A nanobody against an MmcQ/YjbR family protein, replacement by replacement

The target is an MmcQ/YjbR family DNA-binding protein from Acidobacteriaceae, and the binder is a nanobody of 114 residues. Every structure and binding outcome here is computed, and none has been measured.

Target sequence: MDAERARAFLLKMPHVVETLQWGNNLVFWVGDKAIGGKMFVLIDLDRGDKAIVSYAAGPERYGELLELDGLIPAPYMARIFWVAAGHWGAHKDSDWERELTAAYELTMRKLPPKVVRVLALPAAERKRVVAAARKAAKAKR

Starting nanobody: QVQLVETGGGLVQPGGSLRLSCTASGFTFRLYLMTWYRQAPGKQRELVAVINGDGSRTNYTDSVRGRFTISRDNTKNMVYLQMNSLKPEDTAVYYCNVSGRDSWGQGTQVTVSS

The predicted pose of the binder on its target:
Amino acid sequence: MDAERARAFLLKMPHVVETLQWGNNLVFWVGDKAIGGKMFVLIDLDRGDKAIVSYAAGPERYGELLELDGLIPAPYMARIFWVAAGHWGAHKDSDWERELTAAYELTMRKLPPKVVRVLALPAAERKRVVAAARKAAKAKR
Amino acid sequence: QVQLVETGGGLVQPGGSLRLSCTASGFTFRLYLMTWYRQAPGKQRELVAVINGDGSRTNYTDSVRGRFTISRDNTKNMVYLQMNSLKPEDTAVYYCNVSGRDSWGQGTQVTVSS
Repeated sequence: MDAERARAFLLKMPHVVETLQWGNNLVFWVGDKAIGGKMFVLIDLDRGDKAIVSYAAGPERYGELLELDGLIPAPYMARIFWVAAGHWGAHKDSDWERELTAAYELTMRKLPPKVVRVLALPAAERKRVVAAARKAAKAKR
Repeated sequence: QVQLVETGGGLVQPGGSLRLSCTASGFTFRLYLMTWYRQAPGKQRELVAVINGDGSRTNYTDSVRGRFTISRDNTKNMVYLQMNSLKPEDTAVYYCNVSGRDSWGQGTQVTVSS
């Protein structure tokens, strides 16, 4: 696994949106950020010392995952039960796909009802709502 | 590619019940929000119900809340709509939809008339 393959895998899942934030970090959301979507994966393109990829593990699996070699509490996100890896070798490819899919499913389950209703809209209407929300967010800068 | 087939529509009297089914294929079913929509003649298509991937969250438009129940079976790639206490204003073509793919079936007609 590497950043490009992980990115390609994540973007195949429904309603996943990618943003570039906090310098050179790729952030992946379930639902657009502008409508209140939630982050579930972060990839550090600057190749940080201890964390190149972080993901939502959830309270049930957090402790178990931290027992694995190569996994640490995610910087700045440990108290929301995120874990991080310092290298892609912390999991084999199939384990990465399972972990990133589990992070997606956990995050989808936690979406606020108002976000779920936007995601349920027909594609044309959903695109208009998201575009309006993005425009409103840009105007506040 | 994505295929959605609705069944279970028909003619019922007011107060009656129907169960709609939607068979889905061509995508990873358990990851997708599934919805039921309806369209009455001369009206815009409206959302009826939505269910998330693992079935843990549902939502309904106000006019059907308490009367309709959306469910899914991820082992069979099926979505259901149980419709109870049917009213003439529920008369419409009902469609299931994959919210991530903007894919629609052909629909199934529900007619509530005495």

Numbering runs sequentially along each chain, without an antibody numbering scheme. The starting design sits against a mostly helical stretch near the target's C-terminus and the loop containing the target's Pro14 and His15. In CDR1, Arg30 forms a salt bridge with the target's Glu105, Leu31 and Tyr32 lie against Pro14, and Leu33 meets Leu119. In CDR2, Asp54 and Arg57 engage the target's Arg109, while Val50 rests on Ala120. CDR3 reaches the target's His15 through Ser99 and Ala123 through Asp102, and framework residues Tyr37 and Trp104 touch the target's Pro122.

Each variant is built on, and compared with, the best design so far, which I call the reference. Replaced residues always belong to the nanobody, and the partners they touch belong to the target.

1. The first variant has arginine in place of Asp102, a CDR3 residue that rests against Ala123. Carrying this replacement, the binder is predicted to be impaired in binding relative to the reference. The arginine cannot be placed with confidence, so there are no new contacts to interpret. A long cation may be unwelcome near the target's Lys127, but that is only an inference. Asp102 stays.

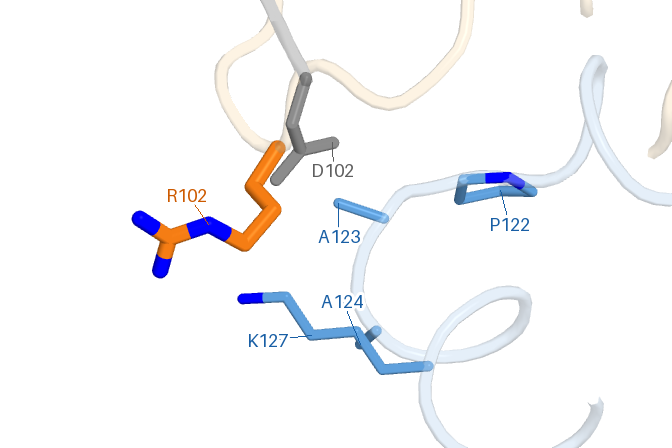
Arginine in place of Asp102, overlaid on the earlier design's pose near Pro122, Ala123, Ala124 and Lys127, with the old side chain gray, the new one orange and the target's residues blue. The close-ups each come from a single predicted structure, whose polar contacts are dashed; only those that persist from model to model count as bonds in the text.

2. Next is valine in place of Arg57, which hydrogen-bonds from CDR2 to the backbone of Arg109. This variant is expected to gain affinity for the target. Val57 settles against Pro113 and Val116, and the nanobody's Asn59 picks up hydrogen bonds to Arg117 and the Pro113 backbone, although Trp104 leaves Pro122. A compact hydrophobic group probably suits this nonpolar patch better than a cation flanked by target arginines. The variant becomes the reference.

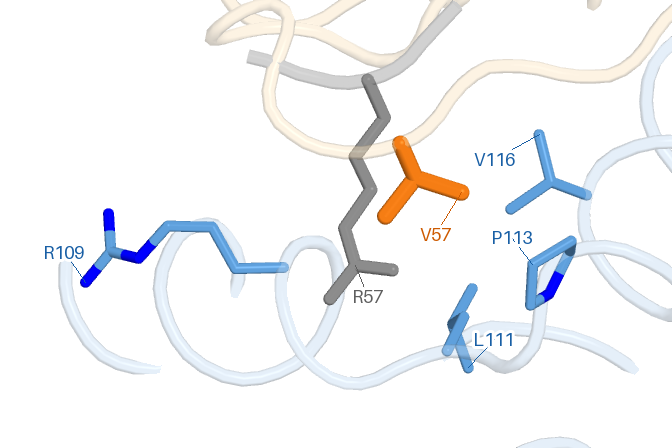
Valine in place of Arg57, shown with the target's Arg109, Leu111, Pro113 and Val116.

3. In CDR1, phenylalanine goes in place of Tyr32, whose ring lies against Pro14. With phenylalanine installed, the nanobody is predicted to be an inferior binder. The ring still meets Pro14, but elsewhere the nanobody's Leu31 loses Tyr104, its Leu47 loses Arg117, and its Val57 trades Pro113 for Arg109. The local contacts do not explain why removing a hydroxyl matters, though the fit may shift as a whole. Tyr32 is kept.

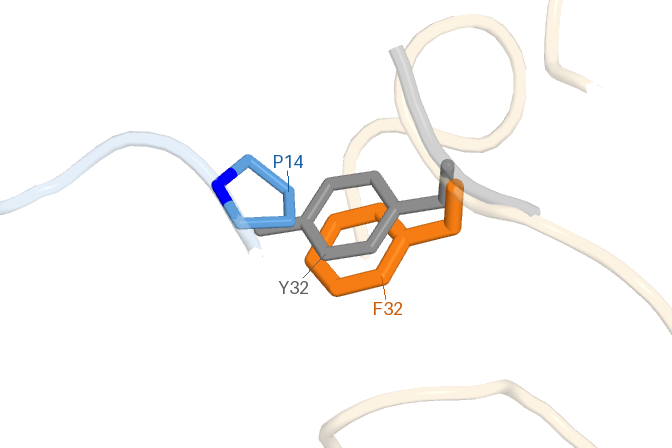
Phenylalanine in place of Tyr32, beside the target's Pro14.

4. This variant puts proline in place of Ser56, a CDR2 residue that only grazes Arg109. When introduced into this binder, proline has essentially no effect on predicted binding. It leans on Arg109 more fully, and the nanobody's Ser99 adds contacts with Ala120 and Arg126. However, Val57 comes away from Pro113 and Val116, and Leu47 from Arg117. The gains and losses plausibly cancel, and the reference keeps Ser56.

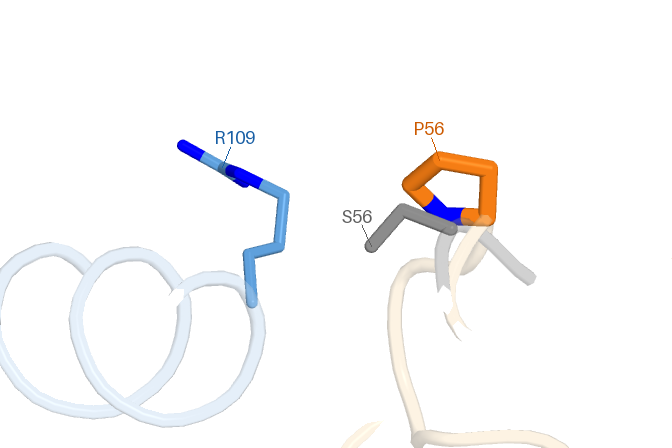
Proline in place of Ser56, beside the target's Arg109.

5. Now consider threonine in place of Ser99, which hydrogen-bonds from CDR3 to His15 and the backbone of Leu119. With this replacement, modelled binding is weaker than that of the reference. Thr99 touches Ala120 but makes neither hydrogen bond. Threonine also has a hydroxyl, so the likely problem is its extra methyl group, which may prevent that hydroxyl from pointing toward its partners. Ser99 remains.

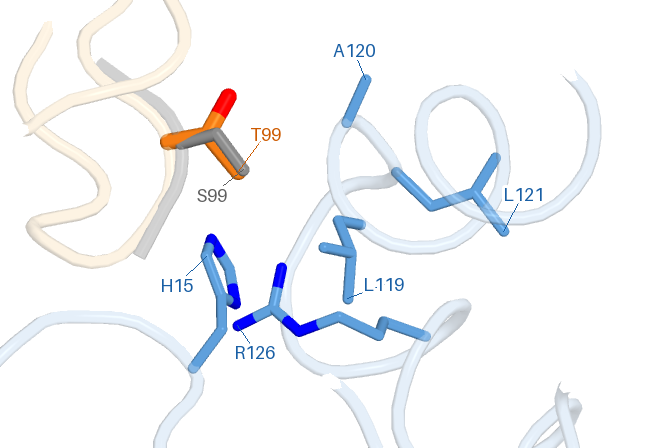
Threonine in place of Ser99, with the target's His15, Leu119, Ala120, Leu121 and Arg126.

6. Here we have serine in place of Leu33, a CDR1 side chain nestled among Met108, Val116 and Leu119. The serine variant is predicted to lose a great deal of affinity. No reliable placement emerges for Ser33. Presumably a small polar group leaves these three hydrophobic residues poorly covered, giving up the benefit of burying them away from water. The replacement is dropped.

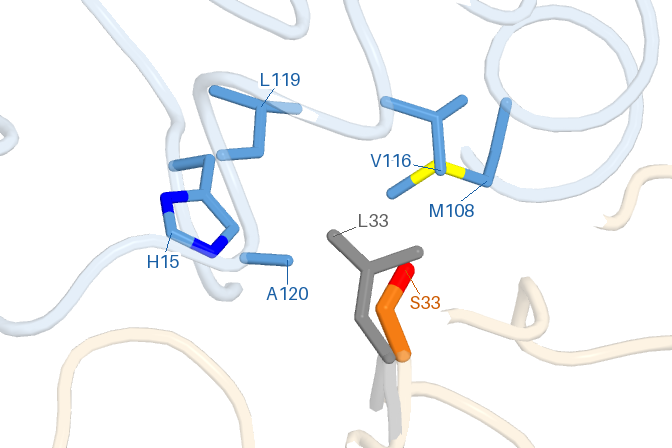
Serine in place of Leu33, overlaid on the earlier design's pose among the target's His15, Met108, Val116, Leu119 and Ala120.

7. The next replacement is glutamate in place of Val50, which sits in CDR2 against Val116 and Ala120. With glutamate installed, the nanobody is expected to prove a far inferior binder. The model offers no trustworthy position for Glu50. Although the target's Arg117 is nearby, the surface that valine covers is nonpolar, and burying a carboxylate there would probably be costly. Val50 stays.

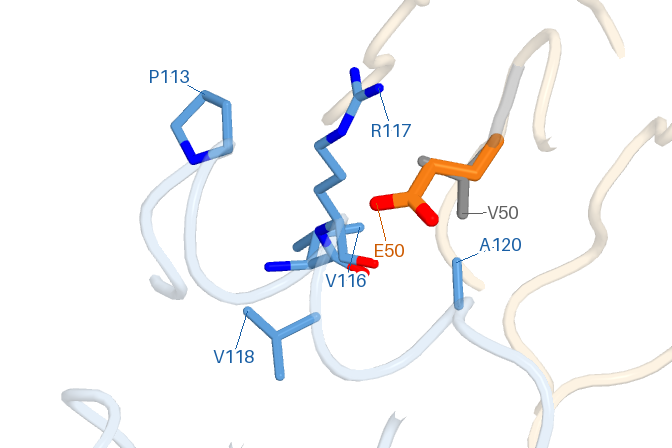
Glutamate in place of Val50, overlaid on the earlier design's pose near the target's Pro113, Val116, Arg117, Val118 and Ala120.

8. At the same position comes tryptophan in place of Val50, again replacing the side chain that meets Val116 and Ala120. Introduced into this binder, tryptophan severely impairs predicted binding. Its placement is also too uncertain to assign contacts. Hydrophobicity alone seems insufficient, and the indole is probably too large for the space against the target's helix. The reference is unchanged.

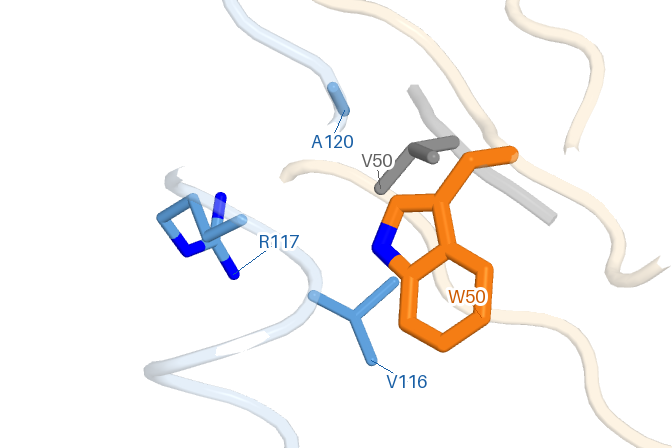
Tryptophan in place of Val50, with the target's Val116, Arg117 and Ala120.

9. Two replacements arrive together: isoleucine in place of Leu33, which contacts Met108, Val116 and Leu119, and alanine in place of Asn52, which touches Met108 from CDR2. Carrying both, the binder is greatly improved in predicted binding over the reference. Ile33 keeps all three partners and adds Ala120, Ala52 meets both Met108 and Val116, and Val57 gains Arg109. Meanwhile, the nanobody's Tyr37 loses Ala120 and Pro122, and Asn59 loses its bond to the Pro113 backbone. A snugger, less polar fit around Met108 and Val116 is a reasonable explanation, but neither replacement is tested alone, so the credit belongs to the pair. Both enter the reference.

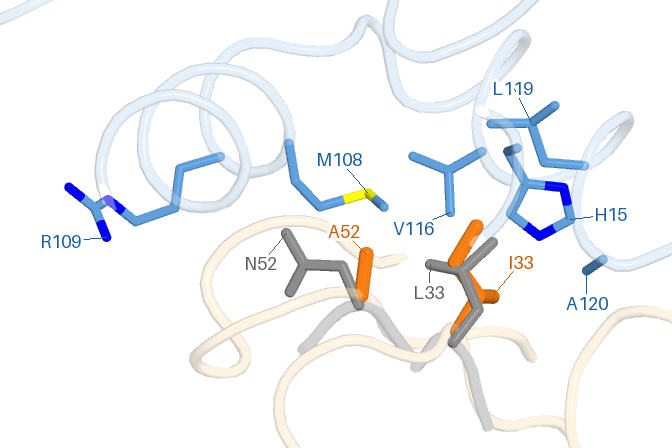
Isoleucine in place of Leu33 and alanine in place of Asn52, with the target's His15, Met108, Arg109, Val116, Leu119 and Ala120.

10. This variant has aspartate in place of Asn59, a CDR2 residue that lies against Pro113 and Arg117 and hydrogen-bonds to the latter. The model predicts a gain in affinity. Asp59 keeps both partners and turns the hydrogen bond into a salt bridge with Arg117. Since the two side chains are nearly the same shape, the added charge is the likely cause. It apparently outweighs a new close approach between the nanobody's Arg65 and the like-charged Arg117. Asp59 is carried forward.

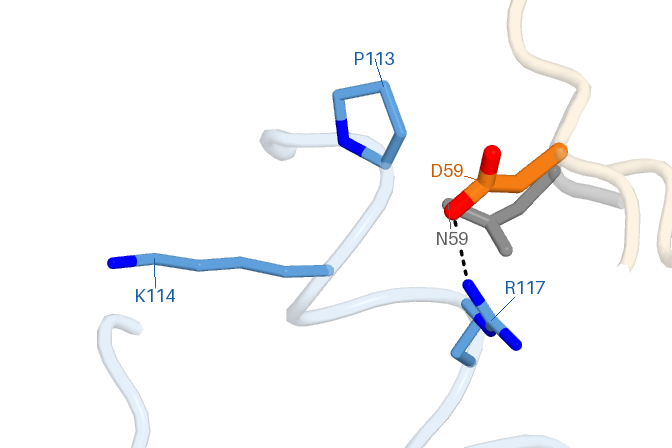
Aspartate in place of Asn59, with the target's Pro113, Lys114 and Arg117.

11. Another pair puts tryptophan in place of Asp54, the salt-bridge partner of Arg109, and isoleucine in place of Val57, which touches Arg109, Pro113 and Val116. With these installed, the nanobody is predicted to be a much poorer binder. Trp54 hydrogen-bonds to Glu105, but the salt bridge is gone. Ile57 keeps valine's partners and adds Leu111, while Asp59 slips off Pro113 and Tyr37 regains its bond to the Ala120 backbone. The lost charge pair is a plausible cause, as is crowding by either larger side chain, and this variant cannot separate them. Neither replacement is kept.

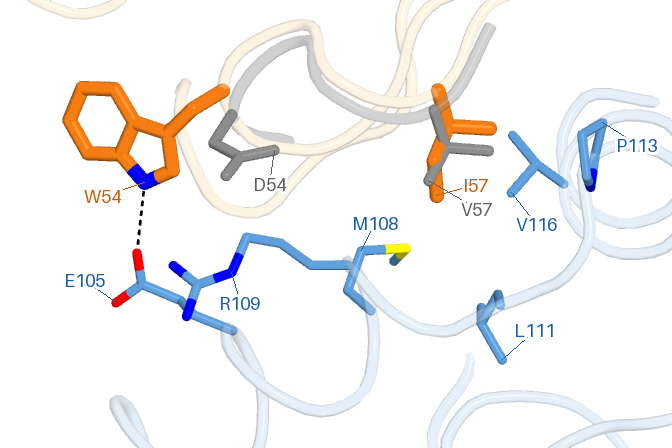
Tryptophan in place of Asp54 and isoleucine in place of Val57, with the target's Glu105, Met108, Arg109, Leu111, Pro113 and Val116.

12. Back in CDR1, phenylalanine goes in place of Ile33, which contacts Met108, Val116, Leu119 and Ala120. This replacement sharply impairs modelled binding. Phe33 reaches Leu111 but gives up Ala120, and the nanobody's Asp102 loses a hydrogen bond to the Ala123 backbone, although Tyr37 recovers both of its original partners. Taken with the serine result, this suggests a site that suits a medium aliphatic side chain, with a rigid ring disturbing the fit. Ile33 stays.

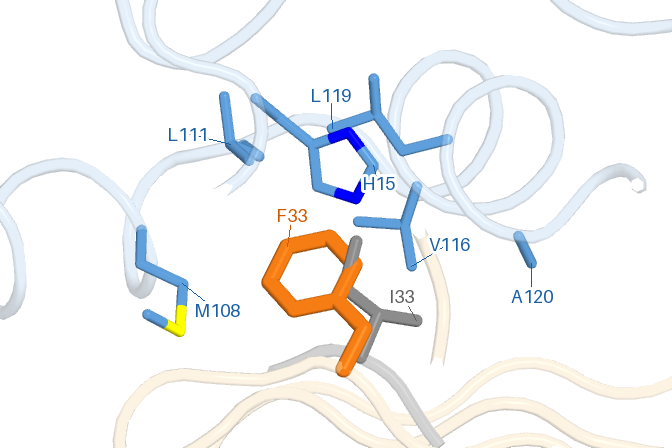
Phenylalanine in place of Ile33, among the target's His15, Met108, Leu111, Val116, Leu119 and Ala120.

13. Next comes tyrosine in place of Asp59, which touches Pro113 and forms the salt bridge with Arg117. Relative to the reference, the binder carrying tyrosine is predicted to bind less well. Tyr59 lies against Arg117 and hydrogen-bonds to it, but loses the charge pairing and the Pro113 contact. Relieving the close approach of the nanobody's Arg65 to Arg117 does not compensate. As with asparagine, a neutral hydrogen bond seems worth less here than a salt bridge, and Asp59 is retained.

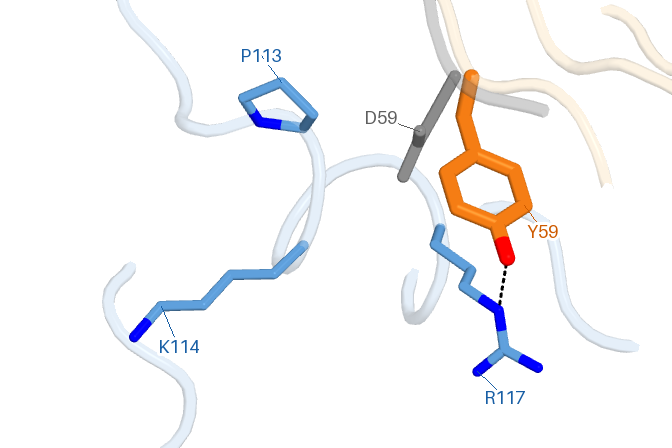
Tyrosine in place of Asp59, with the target's Pro113, Lys114 and Arg117.

14. Here the replacement is valine in place of Leu31, which spans Pro14, Tyr104 and Glu105 from CDR1. The valine variant is expected to lose affinity. Val31 still touches Pro14 and Tyr104 but no longer reaches Glu105. The shorter side chain probably covers less of the surface between the target's loop and helix. Leu31 remains.

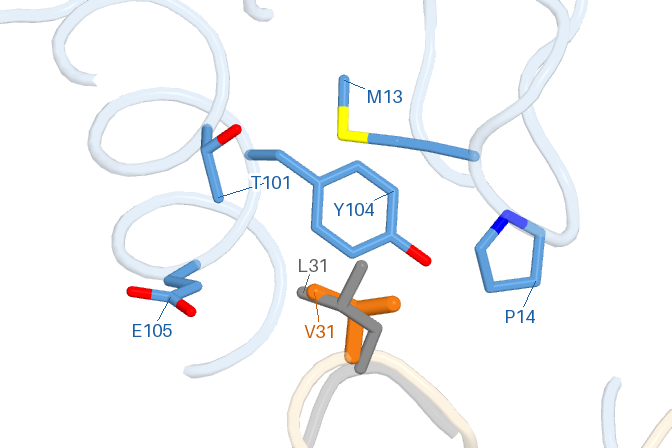
Valine in place of Leu31, with the target's Met13, Pro14, Thr101, Tyr104 and Glu105.

15. This variant has alanine in place of Val50, which in the current reference rests on Arg117 and Ala120. With alanine installed, the nanobody is predicted to be an inferior binder. Ala50 only brushes Val116 and Ala120, and the return of Tyr37's bond to the Ala120 backbone does not make up for it. Alanine probably underfills a space that is too tight for tryptophan and too nonpolar for glutamate. Val50 is kept.

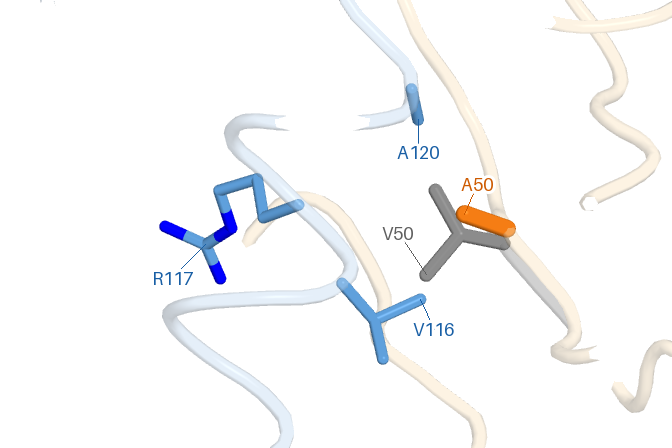
Alanine in place of Val50, with the target's Val116, Arg117 and Ala120.

The best design overall is variant 10, which differs from the start by carrying Ile33, Ala52, Val57 and Asp59. It is predicted to bind far better than the starting nanobody, and its interface is modelled with confidence.

Final nanobody: QVQLVETGGGLVQPGGSLRLSCTASGFTFRLYIMTWYRQAPGKQRELVAVIAGDGSVTDYTDSVRGRFTISRDNTKNMVYLQMNSLKPEDTAVYYCNVSGRDSWGQGTQVTVSS

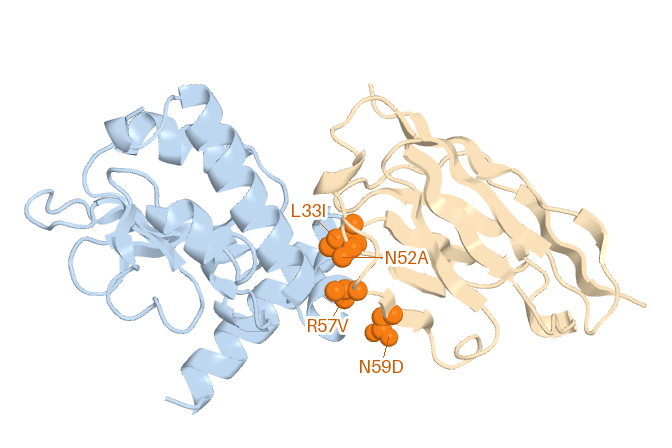
The whole final complex, with the target pale blue, the binder pale orange and the side chains that differ from the start shown as orange spheres.

So what does this target want from a binder? The predictions favor closely fitted aliphatic side chains over its hydrophobic patch of Met108, Pro113, Val116, Leu119 and Ala120. On the nanobody, that means valine at 50 and 57, and isoleucine at 33 together with alanine at 52. Around the patch, they favor acidic partners for the target's arginines: Asp59 for Arg117 and, less directly tested, Asp54 for Arg109. The nanobody's Arg30 pairs with the target's Glu105 at both start and finish, but is never varied.

At the edges, the predictions favor Leu31 and Tyr32 against the target's Pro14, Ser99 hydrogen-bonded to His15, and Asp102 beside Ala123, while position 56 accepts serine or proline about equally. The largest predicted penalties for single replacements come from serine or phenylalanine at 33 and from glutamate or tryptophan at 50, so avoid both polar groups and large rings in this core. The models also disfavor shortening the side chains at 31 or 50, branching the one at 99, removing the negative charge at 59, and placing arginine at 57 or 102.